The binder covers a surface of strands and loops on peptide methionine sulfoxide reductase MsrA from Geobacter metallireducens. This surface includes an extended stretch near the N terminus, part of a sheet, and a loop with two adjacent tryptophans that leads into a charged helix.

Target sequence: MDETPELEKATFGAGCFWHVEAEFRRVSGVVATHAGYMGGWKDHPTYEEVCSKETGHAEVVEVVYDPARVSYDELLRIFWTIHDPTQLNRQGPDIGTNYRSVIFFHTPEQEQAARLSMEKEGGSGRYSRPIVTEIASASAFWWAEEYHQQYLEKRGGGSCNW

Starting minibinder, 83 residues: MTTIYTARTDVSILVIQKTDEADFFFYYNKLAGLFLVRYVSDEEEWPDEYTRDEFIAKYVEAKELKEAEKAIEIFMKLVEEAQ

In silico complex, binder last:
């Protein structure tokens, strides 16, 4: 136990998982991130299948974090800051159910925190439209293709041309 | 330096071994019956997916990844406990 620290997982969809993963990787206490798919019916989906919008999957990032260094509540605050949660089934120019704002909770405690966080965020006065984020129980996480993992970091490691 | 982490949900097990040279990920999803091994270093990165029998044959019986043997032992213990 003391030789193998236990981490926790948080799973978020907030549009294109390239930018979402990059944002969470900046957070102290996040040990690993993985880009993937969740929430749909199709097993072993490919990126192309998910982009067809027929699988029901969202693009998500699985955030593996040390709860002694960063809380789920702080991860939720980051989640709200990195995208527009009032856009139904899209994020900016990325249109489709695969880009939806979604929190997939892994525990009843995460569900409670997510719903409270959304209520507080909705009452903040920052948005001109209602928050439309889906809050759902986590299901199978399907790892996206290796090309997608740490996509921006791999380019930033050589150079970031934006 | 080598650090081994675990992360679990009701339906998944992840064991991560981080070293100065490479990171190893051992993942099991009970719902999908999916075993995944991912390796990341400066020179190389890839995942491979396995059935249970394939994973056991390659990494538990044949021990094809000696540098991660402890992480694999922890991973299989957790997988067996989740049965």
């Amino acid at each position: 136990m003391d030789e193998t620290p236990e981490l926790e997982k948080a799973t978020f969809g907030a549009g294109c998982f390239w930018h979402v993963e990059a944002e969470f990787r900046r957070v102290s206490g996040v040990v690993a991130t993985h880009a993937g798919y969740m929430g749909g019916w199709k097993d072993h989906p490919t990126y192309e299948e998910v982009c067809s919008k027929e699988t029901g999957h969202a693009e998500v990032v699985e955030v593996v974090y040390d709860p002694a260094r960063v809380s789920y509540d702080e991860l939720l605050r980051i989640f709200w800051t990195i995208h527009d949660p009032t856009q139904l089934n899209r994020q900016g120019p990325d249109i489709g159910t695969n880009y939806r704002s979604v929190i997939f909770f892994h525990t009843p405690e995460q569900e409670q925190a997510a719903r409270l966080s959304m209520e507080k965020e909705g009452g903040s006065g920052r948005y001109s439209r209602p928050i439309v984020t889906e809050i759902a129980s986590a299901s199978a996480f399907w790892w996206a293709e290796e090309y997608h993992q740490q996509y921006l970091e791999k380019r930033g490691g050589g150079s970031c041309n934006w | 330096m080598t650090t081994i982490y675990t992360a679990r949900t009701d339906v998944s097990i992840l064991v991560i071994q981080k070293t100065d040279e490479a990171d190893f990920f051992f993942y099991y999803n009970k719902l999908a019956g999916l075993f995944l091994v991912r390796y990341v270093s400066d020179e190389e990165e890839w995942p491979d997916e396995y059935t249970r029998d394939e994973f056991i044959a390659k990494y538990v019986e044949a021990k094809e990844l000696k540098e991660a043997e402890k992480a694999i032992e922890i991973f299989m213990k957790l997988v067996e406990e989740a049965q």

All structures and outcomes here are computed, so every change in binding is a prediction rather than a measurement. Each candidate is made from the current lead and compared with it. Mutations are always in the binder, and target residues are identified as such.

What happens with L to N at position 14, Y to L at 27, N to L at 29 and R to N at 38? Binder L14 rests against target K9 and V64, Y27 against target W143, and N29 against target A140, while R38 engages target W143, E146, Q149 and Q150.

The candidate ranks far worse and cannot be placed reliably on the target. Lost support around target W143 is a possible cause, but no single mutation can be blamed.

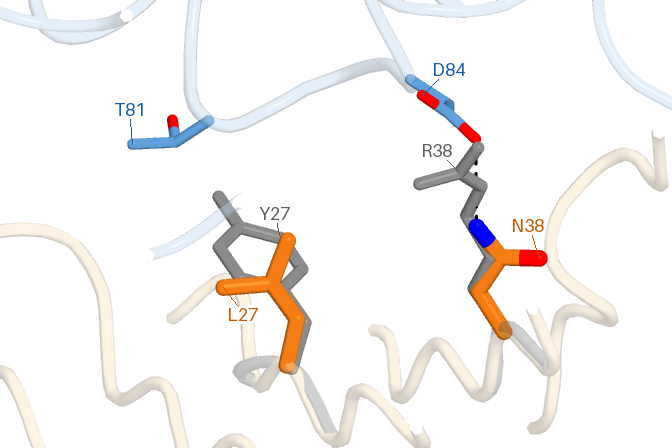
R to N at 38 and Y to L at 27, with the old binder overlaid on the new pose, old side chains gray, new ones orange, and target T81 and D84 blue. Each close-up shows one of several predicted models, with close polar atoms joined by dashes; the text goes by what most predictions agree on, which may be fewer bonds.

How about T to I at position 6, A to E at 32, P to L at 47 and K to G at 63? Binder T6 hydrogen-bonds to target E6, A32 touches target W142, and P47 touches target E146. Position 63 has no lasting contact.

Predicted affinity rises, making this the current lead. Binder I6 loses that hydrogen bond but keeps the backbone pairing with target P5 and L7. Binder E32 adds target A140, and L47 adds target W143 and E145. Leucine's greasy contact with tryptophan may contribute to the gain.

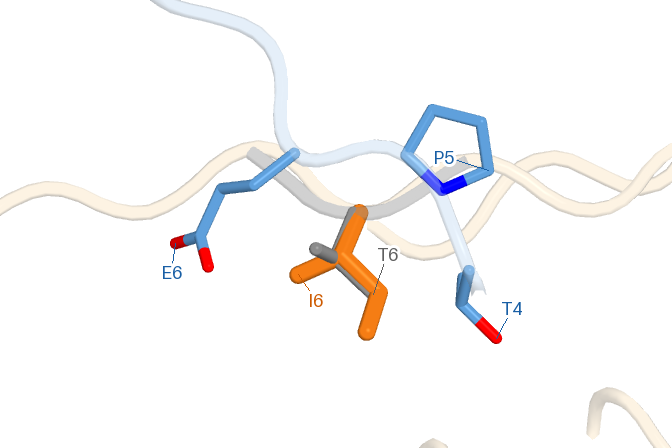
T to I at 6, beside target T4, P5 and E6.

What follows from E to P at position 45, K to E at 70 and E to K at 80? Binder E45 and K70 form salt bridges with target K154 and D2, respectively, while position 80 has no regular partner.

This candidate scores below the current lead. Both bridges disappear, and proline, which lacks a backbone hydrogen-bond donor, may also unsettle its strand.

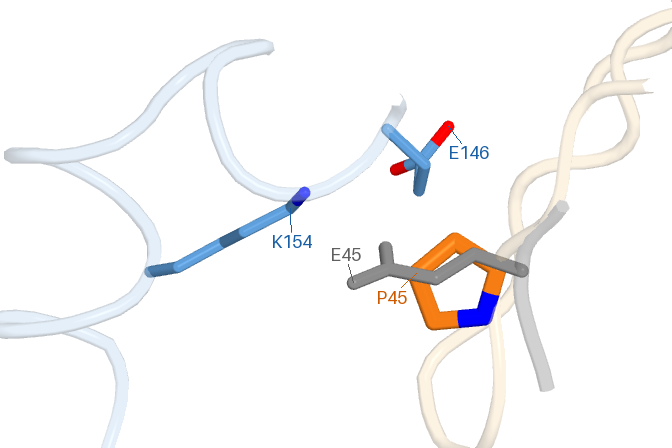
E to P at 45, with target E146 and K154.

And Y to I at position 5, R to F at 8, Y to I at 27 and E to H at 45? Binder Y5 nestles among target P5, L7 and V31, and Y27 meets target W143. Binder R8 and E45 pair with the opposite charges of target E6 and K154.

Predicted affinity is far lower, and no dependable pose emerges. Removing aromatic packing and charge pairing together may be responsible.

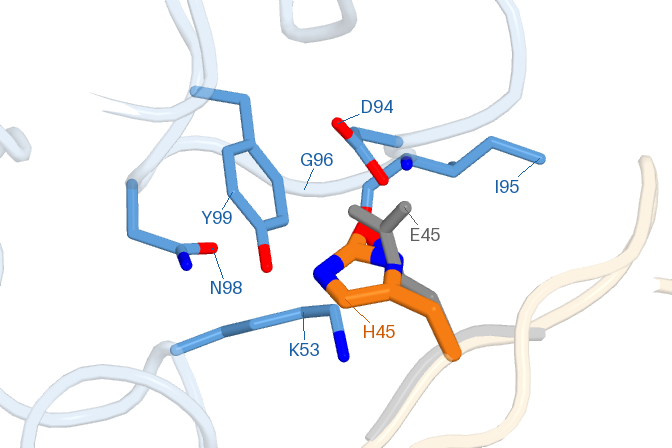
E to H at 45, with the old binder overlaid on the new pose, and target K53, D94, I95 and Y99.

What of Y to F at position 5, R to Y at 8, N to W at 29 and L to Q at 47? Binder Y5 and R8 hold the target's N-terminal stretch, N29 grazes target A140 and F141, and L47 lies against target W143, E145 and E146.

The combination is predicted to be strongly deleterious. Its placement is too uncertain for contacts to explain why.

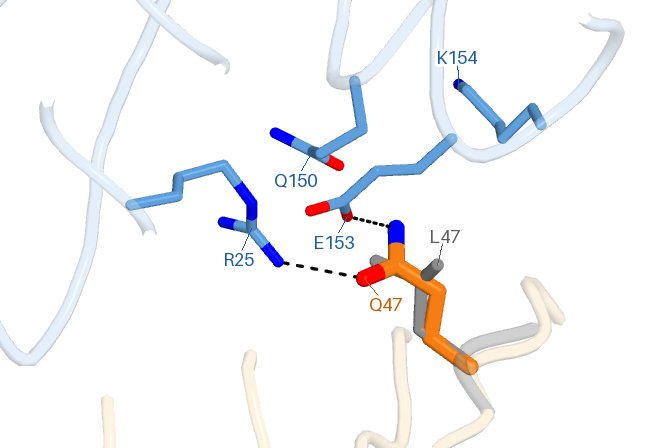
L to Q at 47, with the old binder overlaid on the new pose, and target R25, Q150, E153 and K154.

How does Y to F at position 5 fare with E to D at 45, W to F at 46 and L to S at 47? Binder Y5 touches target P5, L7 and V31, while the other three border target E146, position 46 only lightly.

It ranks far worse. Binder F5 retains its packing and D45 the bridge to target K154, but S47 trades leucine's packing for a backbone hydrogen bond to target E146. That exchange is a plausible cost.

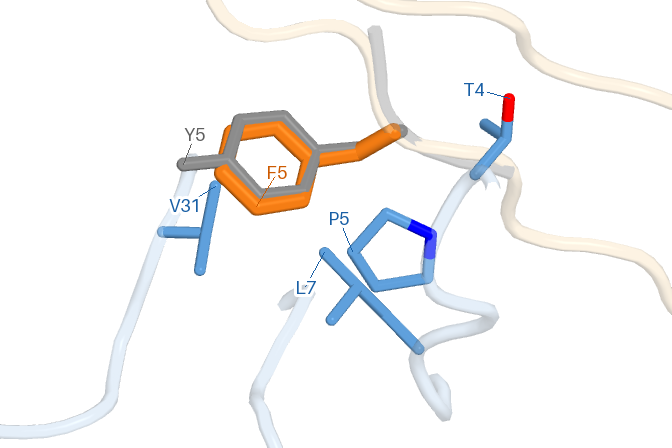
Y to F at 5, with target T4, P5, L7 and V31.

What about I to L at position 16, N to F at 29, L to H at 47 and E to Q at 49? Binder I16 and N29 make only glancing contacts, L47 covers target W143, E145 and E146, and binder E49 hydrogen-bonds to target H44.

Predicted affinity falls sharply. Binder H47 and Q49 keep those partners and F29 reaches target W143, so the local contacts offer little explanation. Elsewhere, binder L14 leaves target K9 and W143, suggesting a shifted fit.

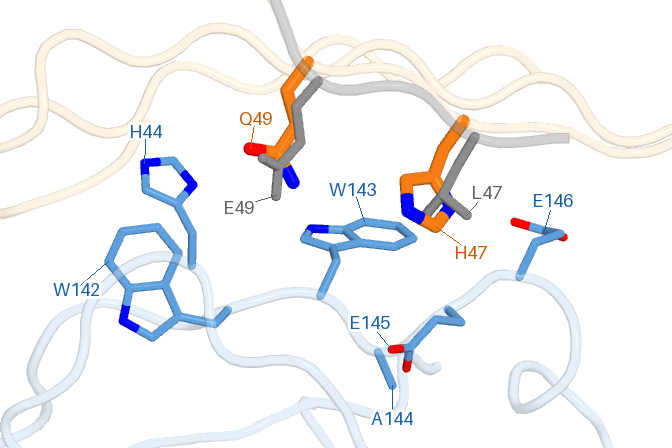
L to H at 47 and E to Q at 49, with target H44, W143, E145 and E146.

What comes of F to E at position 25, E to A at 45, W to F at 46 and E to K at 80? Binder F25 leans on target H34, and E45 sits by target E146 and K154. Positions 46 and 80 make little or no contact.

The candidate scores above the current lead and replaces it. Binder E25 hydrogen-bonds to target H34. Binder A45 gives up the bridge to target K154 but removes an acid beside target E146, possibly easing repulsion without proline's backbone constraints.

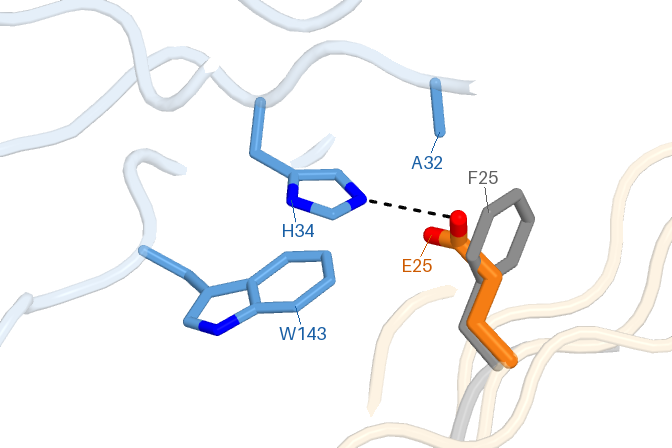
F to E at 25, with target A32, H34 and W143.

How do T to Q at position 9, S to Q at 12 and E to L at 32 compare? Binder T9 touches target K9 and H106, S12 hydrogen-bonds to target K9, and E32 lies on target W142 near target D43.

Predicted affinity is lower. Binder Q9 gains a bond to the backbone of target K9, and L32 removes a like-charge pairing. However, binder Q12 loses serine's hydrogen bond, perhaps because it is too long for the spot.

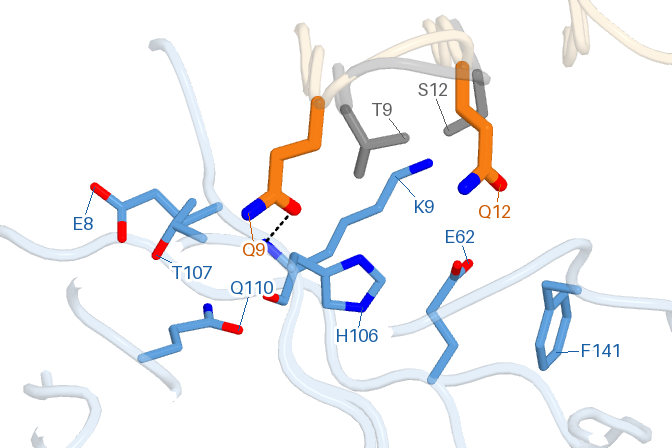
T to Q at 9 and S to Q at 12, with target K9, E62, H106 and F141.

And I to Y at position 6, T to L at 9 and L to N at 47? These residues meet target E6 and L7, K9 and H106, and W143 and E146, respectively.

This scores far below the current lead, although binder Y6 makes broader contact with the target's N terminus. Binder N47 hydrogen-bonds to target E146 but abandons target W143, again suggesting that nonpolar packing matters there.

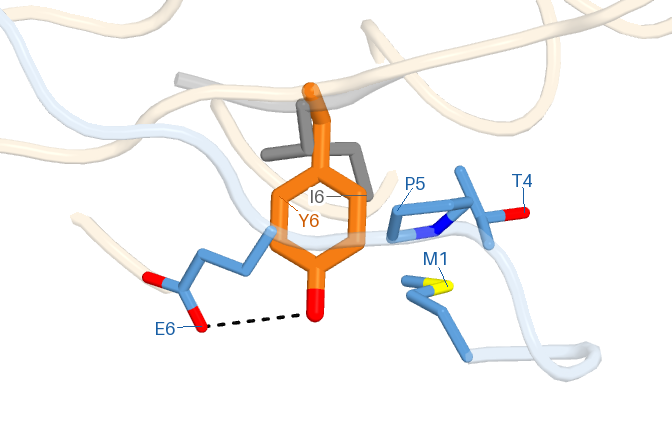
I to Y at 6, with target M1, T4, P5 and E6.

What if Y to F at position 5 accompanies E to D at 43, E to V at 49 and K to E at 70? Binder Y5 contacts target L7 and V31, E49 brushes target H44, and the others currently lack stable partners.

The candidate ranks far worse. Binder F5 still packs, while contacts elsewhere with target H106 and K9 are lost. The cause is unclear, though every candidate lacking this tyrosine fares poorly.

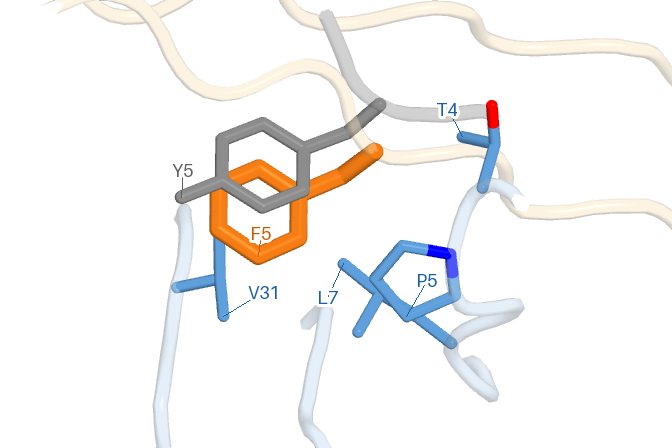
Y to F at 5, beside target T4, P5, L7 and V31.

What happens on restoring starting residues through I to T at position 6, E to F at 25 and E to A at 32? The outgoing side chains contact target E6, H34 and W142, respectively.

The set is predicted to be roughly neutral and is not kept. Binder T6 regains its bond to target E6, and F25 rests on target H34 and W143. Unless effects cancel, the earlier gains probably owe more to other positions, such as 47 and 45.

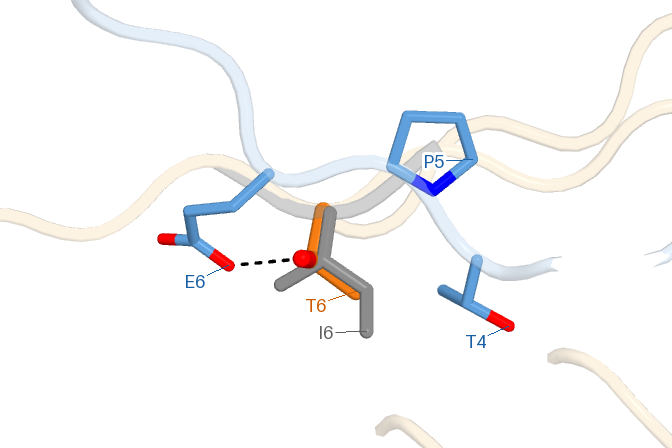
I to T at 6, with target T4, P5 and E6.

How about M to G at position 1, K to R at 18 and E to F at 25? Position 1 has no persistent contact, while binder K18 hydrogen-bonds to the backbone of target V31, and binder E25 to target H34.

Predicted affinity is about the same, and the current lead stays. Binder R18 preserves the backbone bond, and F25's packing against target H34 and W143 may offset its lost hydrogen bond.

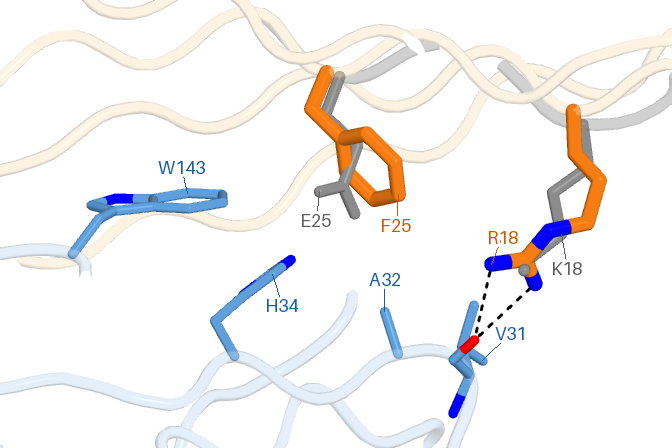
E to F at 25 and K to R at 18, with target V31, A32, H34 and W143.

What results from L to E at position 14, K to I at 18 and E to D at 43? Binder L14 touches target K9, K18 holds target V31, and position 43 has no firm contact.

This ranks slightly better and becomes the current lead. Binder E14 forms a salt bridge with target K9 and a hydrogen bond with target H34. The nearby acid of target E62 and the lost bond at binder position 18 may limit the benefit.

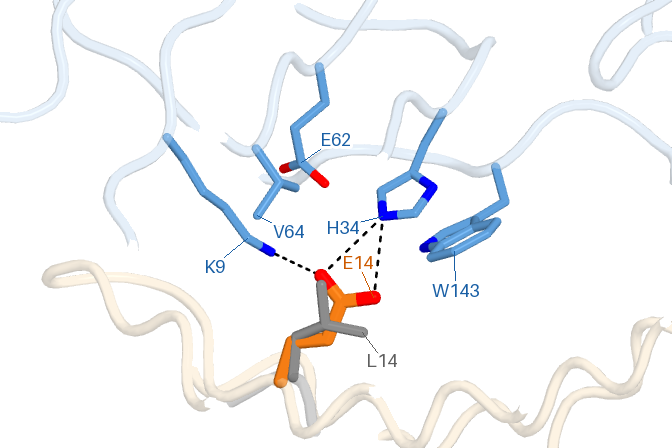
L to E at 14, with target K9, H34, E62, V64 and W143.

And D to P at position 10, Q to M at 17 and L to N at 36? Binder D10 skims target H106, Q17 has no consistent partner, and L36 touches target W143.

These mutations are predicted to be beneficial and are carried forward. Binder P10 settles against target H106 and may stiffen its own loop. Binder N36 still touches target W143, and Y27 gains packing and a hydrogen bond with target E62. The contributions cannot be separated.

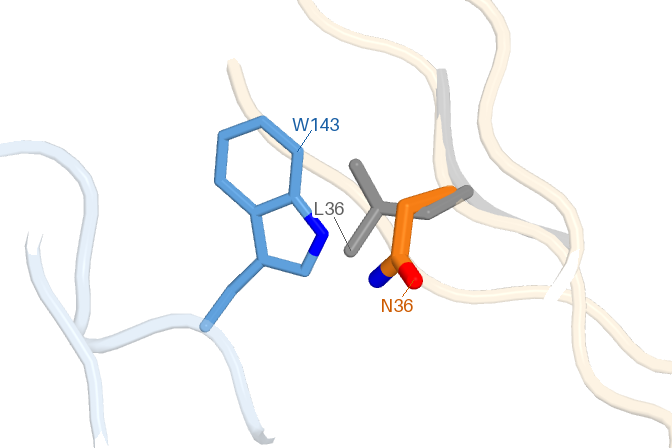
L to N at 36, beside target W143.

That candidate is the best overall, ranking far better than the start, with a confidently predicted interface.

Final sequence: MTTIYIARTPVSIEVIMITDEADFEFYYNKLEGLFNVRYVSDDEAFLDEYTRDEFIAKYVEAGELKEAEKAIEIFMKLVKEAQ

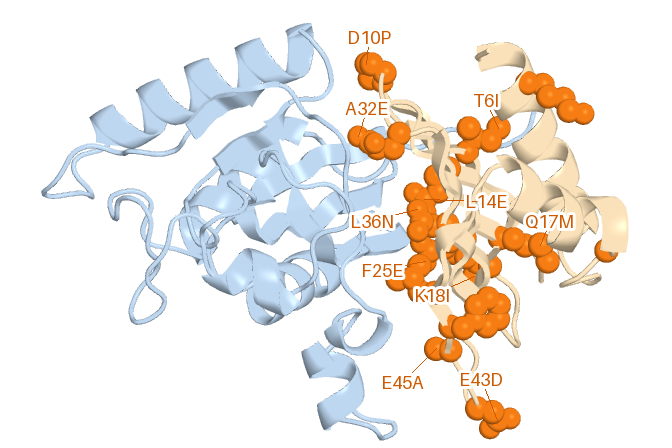
The final complex, with the target pale blue, the binder pale orange, and side chains that differ from the start as orange spheres.

What, then, does this target want from a binder?

The predictions favor a strand whose backbone pairs with target P5 and L7 through position 6, with tyrosine at 5 and arginine at 8 opposite target E6. They also favor covering target W142 and W143 with binder L34, Y27, R38 and L47, the arginine also pairing with target E146. Around these, the preferred combination has glutamate at 14 between target K9 and H34, proline at 10 and a small, neutral alanine at 45. Position 25 accepts either glutamate or phenylalanine.

The predictions disfavor candidates with polar replacements for binder L47, bulky hydrophobic residues at 29, or substitutions of binder Y5 or Y27. Because mutations always arrive in groups, each of these preferences remains an inference.